A minibinder against Chryseobacterium thiamine phosphate synthase

Target, thiamine phosphate synthase: MILVITSEFTVPNETTVINQMFGEGLDVLHVRKPLISRNEMIDFLCKIDEAFYPRLALHTHHDLGKDNRISRIHYREADRKEKKYKPCKDGKNIISTSVHDISAYNTLEKEWEYAFISPFFPSISKKGYGENSMVMKNIGQRNNPDVKLIALGGIHPDNIQQVLETGVDGVALLGAIWGNDNPLSVFKQCLKL

Starting binder, 85 residues: PLTMTPEEFDGMTVQEMAAFMFYLAFQAENADEEDAEHYREQFALLRQAIARRGEAVAEEVLRLAATGDLDEAFRIVEEIRRRKQ

In silico complex, binder last:
């Protein structure tokens, strides 16, 4: 699986690039914009082709999914630990979450479609983030057959093959895409692997 | 939670606006739902202040925020907090 997470701030032509990435084979887009208002989210979603709505995952304003046939909801680690989420057993939502080590991943139950495990590498855009991560060192301790594992953090064309060789079920791209003047080109490079 | 008025945002430098934007994004993501809405409301006011400075300034603020250092941003915001007291 190849996933992309949105930039947390405005990017020129962002939704045009998103529609193009879906046309090239993007599996899921995670809409993660912590400062986005409800009305701004509605405007953002309106610019994405409705055919792709089943492949959007919302990090905020989860209620907008019901009105727009967006069934994927992402719950942050804190919300998962505090049980502040609606389980998939209602049959209405497909849920994902985040973990920061393999032992936390191993405890996840099958109600989660997948989990992000981060950071794999130091952040390109957030200096100091991920530099001492144990995620990659400990990935061989993976022991959960029920939840897909998606690698996140510092992934780009030059290291994505190394990540896939760890046996993860997919990768999520962020800084490599939105920190580049040509996001679509970077995305296509990652697809060729 | 730190709360700024439109006038206080108007008094910020470009660097302070960028640091505050980074700070607001971090806080909105890590806060409870009620507090997250507060930070989004604060961002709406900050964005209005940035817009009053013009398009070139707005572009520079976004560029600085997107490439920002977490520790530097929080240090700048703490200085802003102290001046408000």
């Amino acid at each position: 699986m190849i996933l992309v997470i949105t930039s947390e701030f405005t990017v020129p032509n962002e939704t045009t690039v998103i529609n193009q990435m879906f046309g090239e084979g993007l599996d899921v887009l995670h809409v993660r914009k912590p400062l986005i208002s409800r009305n701004e989210m509605i405007d953002f979603l309106c610019k994405i082709d409705e055919a792709f709505y089943p492949r959007l995952a919302l990090h905020t304003h989860h209620d907008l999914g019901k009105d727009n046939r967006i069934s994927r909801i992402h719950y942050r680690e804190a919300d998962r630990k505090e049980k502040k989420y609606k389980p998939c057993k209602d049959g209405k939502n497909i849920i994902s979450t985040s973990v920061h080590d393999i032992s936390a991943y191993n405890t996840l139950e099958k109600e989660w479609e997948y989990a992000f495990i981060s950071p794999f590498f130091p952040s390109i855009s957030k200096k100091g983030y991920g530099e001492n991560s144990m995620v990659m060192k400990n990935i061989g301790q993976r022991n959960n057959p029920d939840v897909k594992l998606i690698a996140l953090g510092g992934i780009h064309p030059d290291n994505i093959q190394q990540v896939l060789e760890t046996g993860v079920d997919g990768v999520a791209l962020l800084g490599a895409i939105w920190g580049n003047d040509n996001p679509l080109s970077v995305f296509k490079q990652c697809l060729k692997l | 939670p730190l709360t700024m008025t439109p006038e206080e945002f108007d008094g910020m430098t470009v660097q302070e606006m960028a640091a505050f934007m980074f700070y607001l994004a971090f806080q909105a993501e890590n806060a409870d739902e009620e507090d997250a809405e507060h930070y989004r409301e604060q961002f709406a006011l900050l964005r209005q202040a940035i817009a009053r400075r013009g398009e070139a300034v707005a572009e520079e603020v976004l560029r600085l925020a997107a490439t920002g250092d977490l520790d530097e941003a929080f240090r700048i915001v703490e200085e802003i907090r102290r001046r408000k007291q």

The site lay mostly on target loops, where the nonpolar F9, P34 and L35 sat near the charged R32 and R76. The binder's second helix ran across this surface, presenting M21, L24, A25, A28 and E29. Its third helix reached target P34, L35 and E40, and its fourth met target F9. All structures and binding changes described here are computational predictions, not measurements.

The first variant, F22→M in helix 2, ranked higher than the start. Phenylalanine had grazed target F9 and K126, while methionine grazed only F9, so the contacts did not explain the gain. M22 was kept.

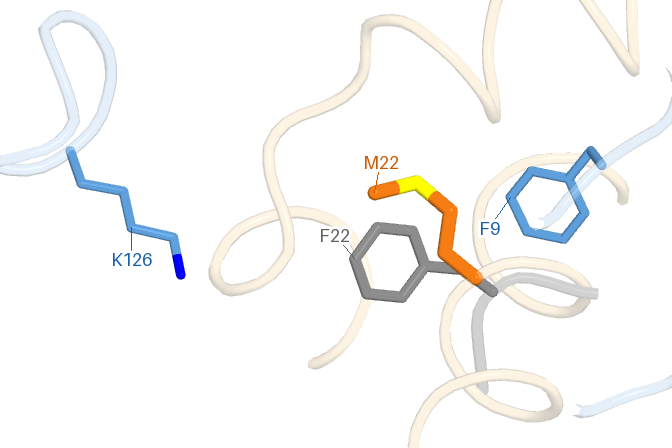
F22→M near target F9 and K126, with the old side chain gray, the new one orange and target residues blue. These views use one predicted model apiece and draw its polar contacts as dashes; the text goes by what most predictions agree on, which may be fewer bonds.

A25→I, also in helix 2, lowered predicted affinity relative to the best design so far. Alanine had rested on target F9 and L35, and isoleucine added E8 and P34. More contact need not mean a better fit: the branched side chain may have crowded a closely seated helix. A25 stayed.

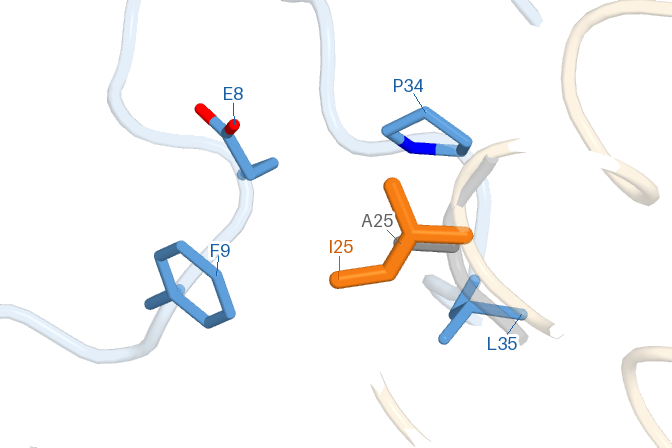
A25→I among target E8, F9, P34 and L35.

Pairing E29→Y in helix 2 with R40→P in helix 3 ranked lower, and neither was kept. Tyrosine gave up the salt bridge to target R32, although it hydrogen-bonded to H59. Proline lost arginine's hydrogen bond to the target P34 backbone and most of its contact with L35. Proline can also disrupt a helix, but this variant could not apportion the cost.

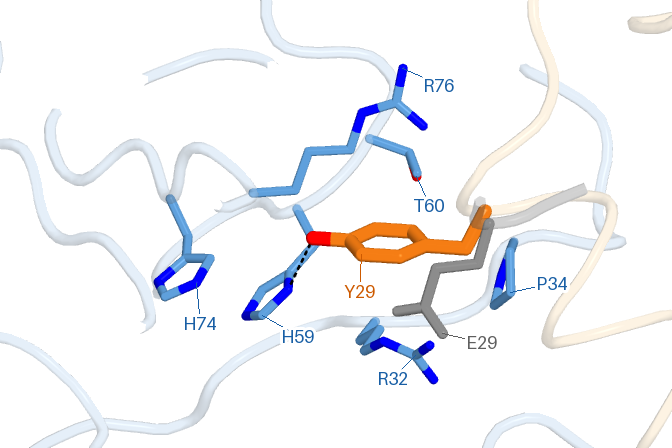
E29→Y with target R32, P34, H59, T60, H74 and R76.

D69→W in a loop and L70→Q in helix 5 left predicted affinity about the same and were not adopted. Aspartate had only brushed target S125, leucine had no lasting contact, and neither replacement found a steady partner.

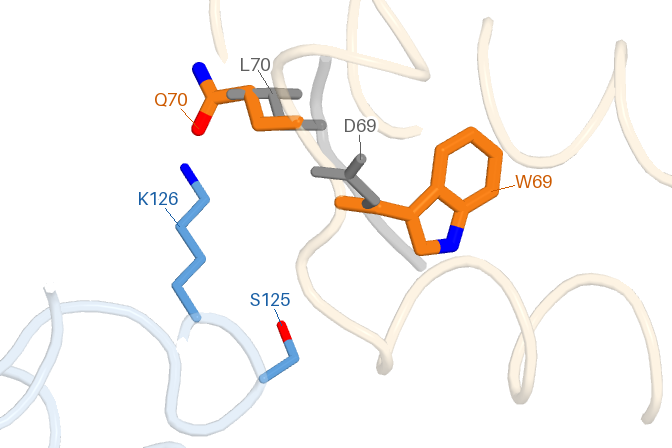
D69→W and L70→Q, shown with target S125 and K126.

With F43→A in helix 3 and D69→S in the loop, the design ranked higher, and both were carried forward. Alanine still lay against target L35, as phenylalanine had, while position 69 traded a faint contact with target S125 for one with K127. Less bulk beside L35 may have helped, as might removing a charge, but neither change was tested alone.

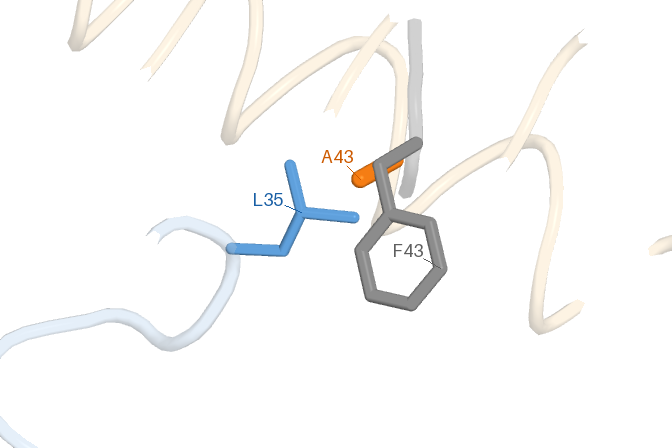
F43→A beside target L35.

Predicted affinity fell with R40→K in helix 3, so arginine stayed. It had hydrogen-bonded to the target P34 backbone and leaned on L35 and H61, whereas lysine only skimmed P34 and L35. A backbone hydrogen bond from binder N30 to target R76 also disappeared. Since both side chains are positive, arginine's reach and flat, hydrogen-bonding tip probably mattered more than its charge.

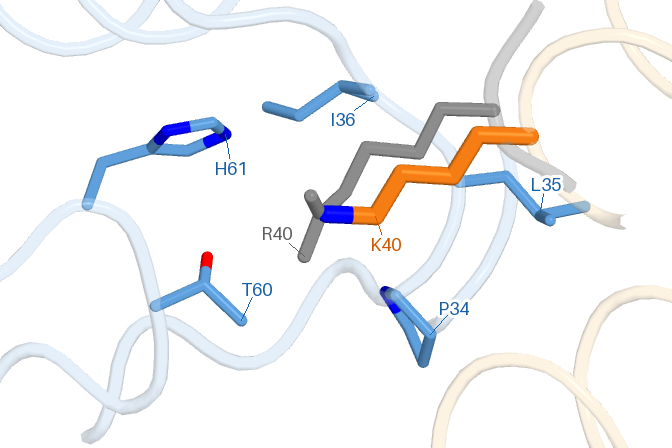
R40→K with target P34, L35, I36, T60 and H61.

T67→S in helix 4 ranked about level and was set aside. Threonine's glancing contacts with target S125 and K127 vanished, suggesting that they had contributed little.

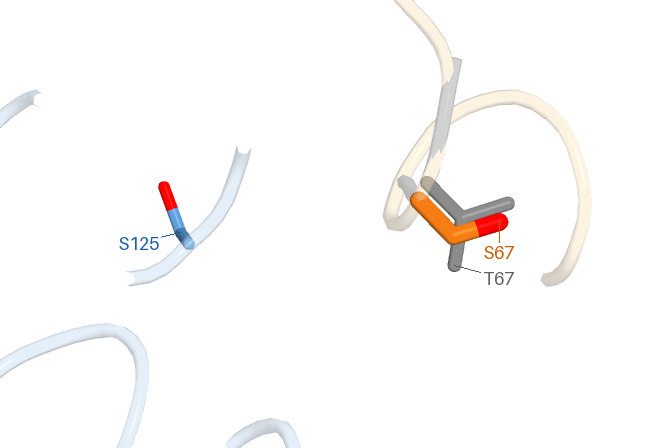
T67→S near target S125.

Next door, A66→L raised predicted affinity and joined the best design so far. Alanine had lightly touched target F9 and S125, and leucine extended this to S7 and W178. Firmer contacts appeared elsewhere: binder M21 with target L35, binder M22 with target F9, and binder L62 with target V11. Leucine may therefore have helped by settling its nonpolar neighbors onto the site.

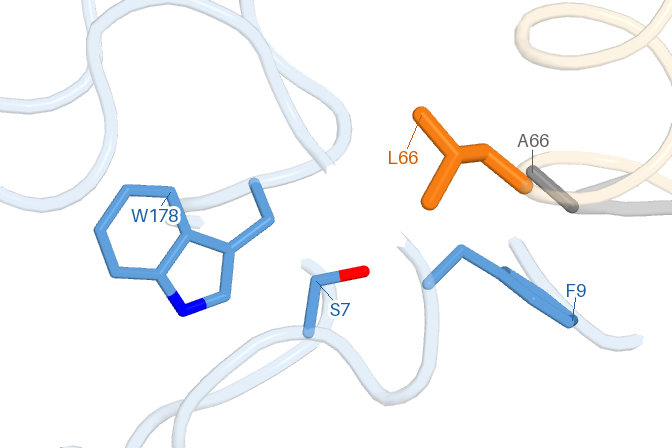
A66→L with target S7, F9 and W178.

M21→D in helix 2 ranked far lower and was dropped. Methionine had spanned target F9 and L35, but with aspartate the binder could not be placed reliably on the target. A likely reason is the cost of stripping water from a charge to set it against nonpolar side chains.

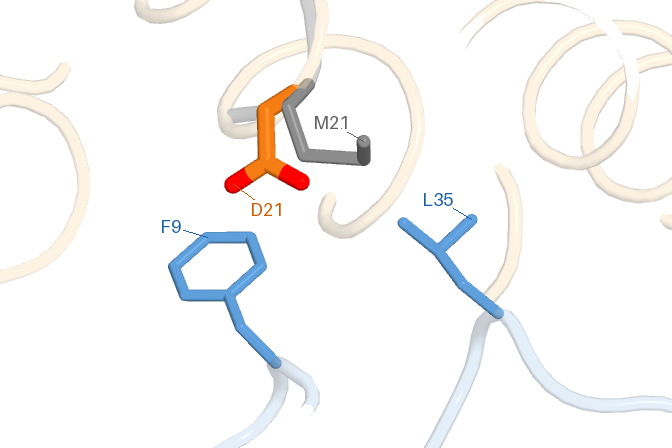
M21→D laid onto the earlier design's pose, with target F9 and L35.

A28→V, further along helix 2, gave lower predicted affinity. Alanine had sat on target P34, and valine reached L35 too. However, binder L24 and R40 both lost their hold on L35, and R40 lost its hydrogen bond to the target backbone. The extra bulk seemed to displace more useful contacts, and A28 remained.

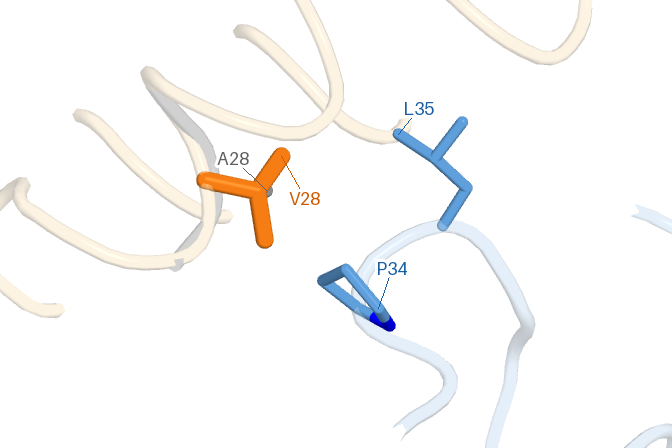
A28→V beside target P34 and L35.

Changing both helix 2 alanines, A25→F and A28→M, ranked far lower, and neither was kept. Phenylalanine retained target E8 but exchanged F9 and L35 for P34, while methionine added L35 to its position's contact with P34. Binder M21, M22 and E29 came away from target L35, F9 and P34, respectively. Together with the single changes at these positions, this suggested that the helix needed small residues to sit close.

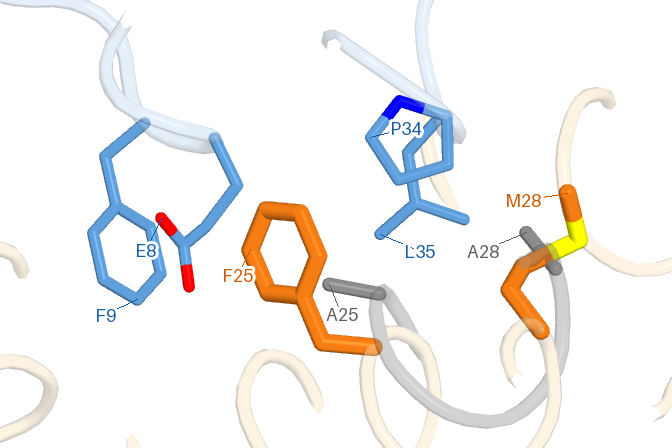
A25→F and A28→M with target E8, F9, P34 and L35.

T67→R in helix 4 made little difference to predicted affinity, and threonine stayed. A light touch on target S125 gave way to equally light ones on I124 and G179, while binder A25 lost contact with target F9. Position 67 again appeared peripheral.

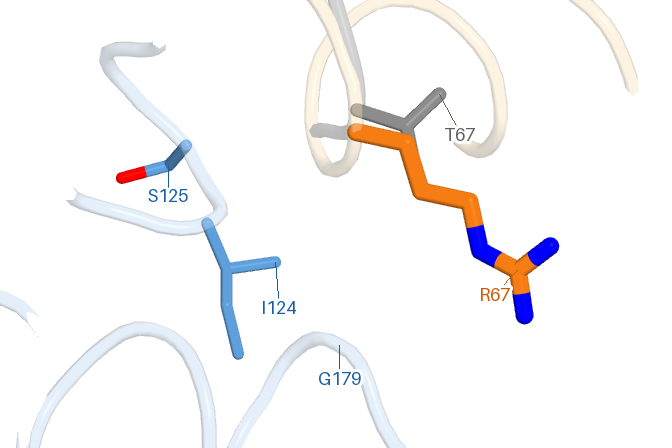
T67→R near target I124, S125 and G179.

E29→G in helix 2 also ranked about the same and was not kept. Glycine lost the salt bridge to target R32 and the packing against R32 and P34, but preserved the backbone hydrogen bond to R76. Salt bridges compete with water, and this one may have offered little net benefit.

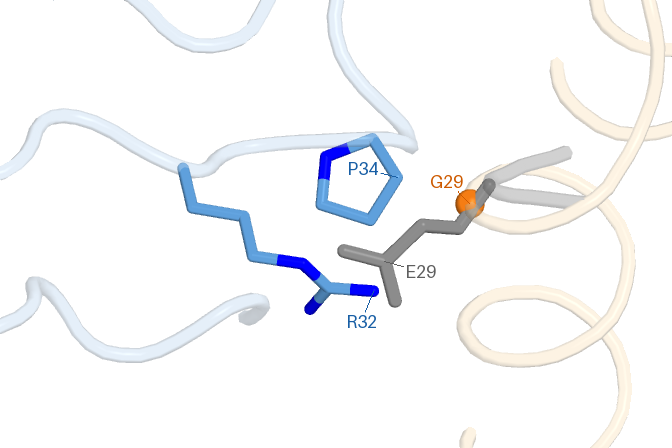
E29→G with target R32 and P34.

The loop change A31→T left the ranking essentially unmoved and was passed over. Both residues made a backbone hydrogen bond to target R76, which need not depend on the side chain. Binder E29 lost contact with target P34 at no evident cost.

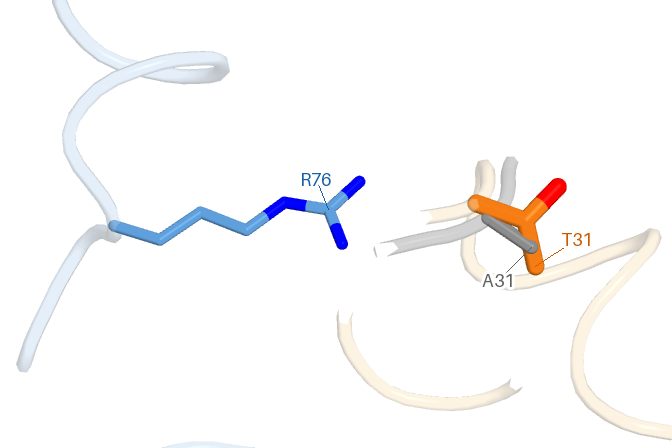
A31→T beside target R76.

Predicted affinity was lower for A43→N in helix 3 combined with A65→M in helix 4, so both alanines stayed. The new residues still met target L35 and F9, respectively, but binder M21 slipped off L35. A polar amide beside leucine, added bulk against phenylalanine, or both could have been responsible.

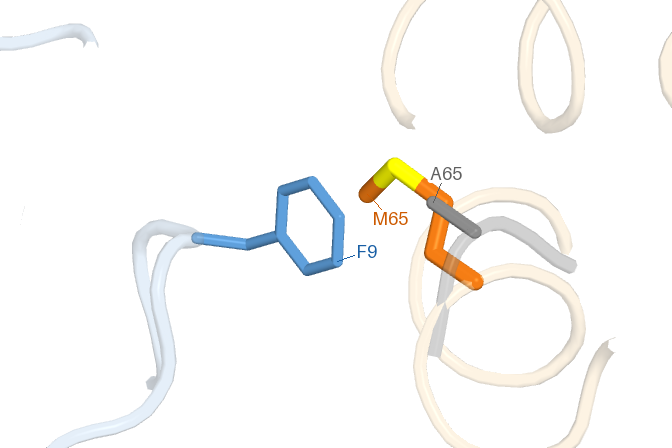
A65→M beside target F9.

A65→D alone ranked far lower and was discarded. Alanine had rested on target F9, whereas aspartate formed salt bridges with target R32 and R76 in a different binding orientation. The charge probably suited F9 poorly, and the new salt bridges did not make up for abandoning the original fit.

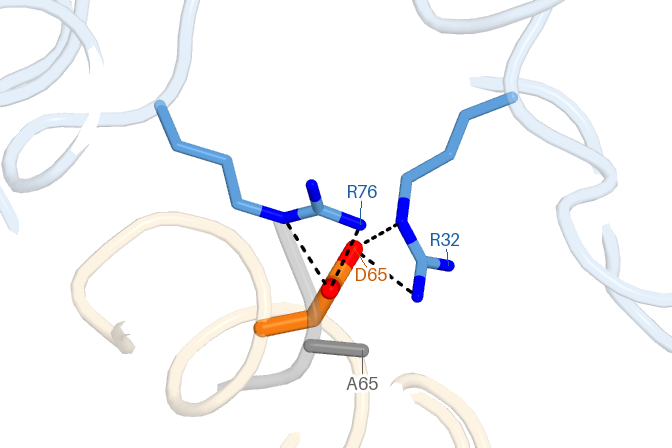
A65→D with target R32 and R76, the old binder laid onto the new pose.

E29→D in helix 2 with S69→T in the loop ranked on a par with the best design so far, and neither was adopted. Aspartate no longer packed against target R32 but kept the salt bridge and the contacts with P34 and R76. Threonine met target K127, where serine had lacked a steady partner, and binder L62 gained target P12.

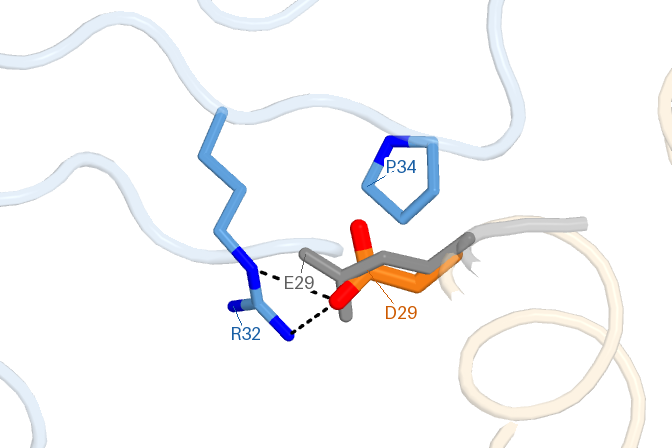
E29→D with target R32 and P34.

M22→I in helix 2 left predicted affinity roughly unchanged, and methionine stayed. Isoleucine only grazed target F9, against which methionine had packed, and binder L62 lost target V11. Neither contact appeared decisive.

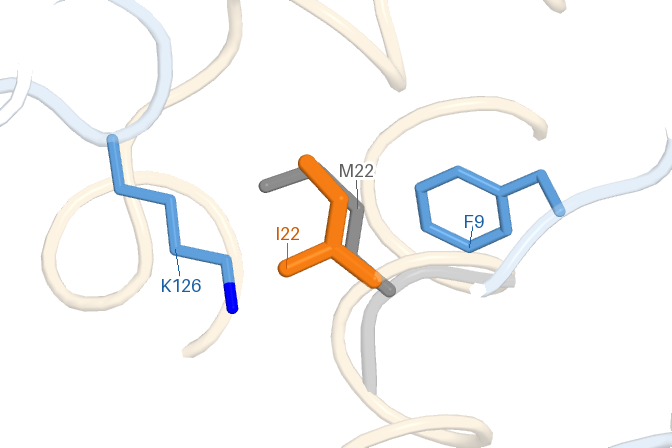
M22→I near target F9 and K126.

The best design overall carried F22→M, F43→A, A66→L and D69→S. It ranked far higher than the start, with a confidently predicted interface.

Final sequence: PLTMTPEEFDGMTVQEMAAFMMYLAFQAENADEEDAEHYREQAALLRQAIARRGEAVAEEVLRLALTGSLDEAFRIVEEIRRRKQ

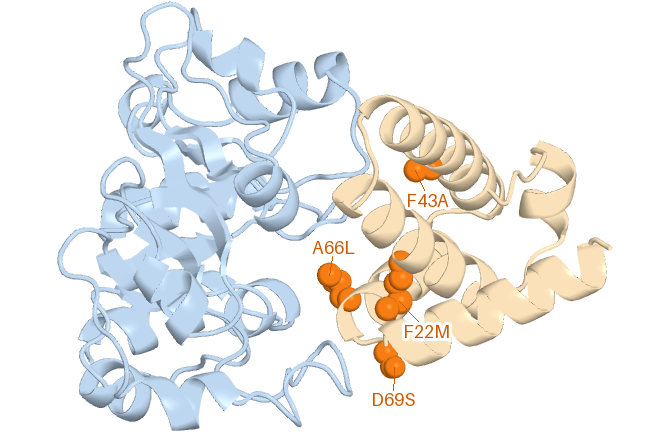
The final complex, with the target pale blue, the binder pale orange and side chains that differ from the start as orange spheres.

For this target, the predictions favor a close nonpolar fit over F9, P34 and L35. On the binder, that means methionine at 21 spanning target F9 and L35, leucine at 24 alongside it, and small alanines at 25, 28 and 65. They favor arginine at 40 to hydrogen-bond to the target backbone, methionine or isoleucine at 22, and leucine at 66. Alanine at 43 and serine at 69 were favored as a pair. Binder R47 bonded to the target L35 backbone and E40, although, like binder L24, it was never varied.

Binder positions 29 and 31 tolerated some changes while keeping their backbone hydrogen bonds to target R76, and position 67 was also permissive. The predictions disfavor extra bulk at 25 and 28, the loss of arginine at 40 and, strongly, a negative charge at 21 or 65, facing target F9.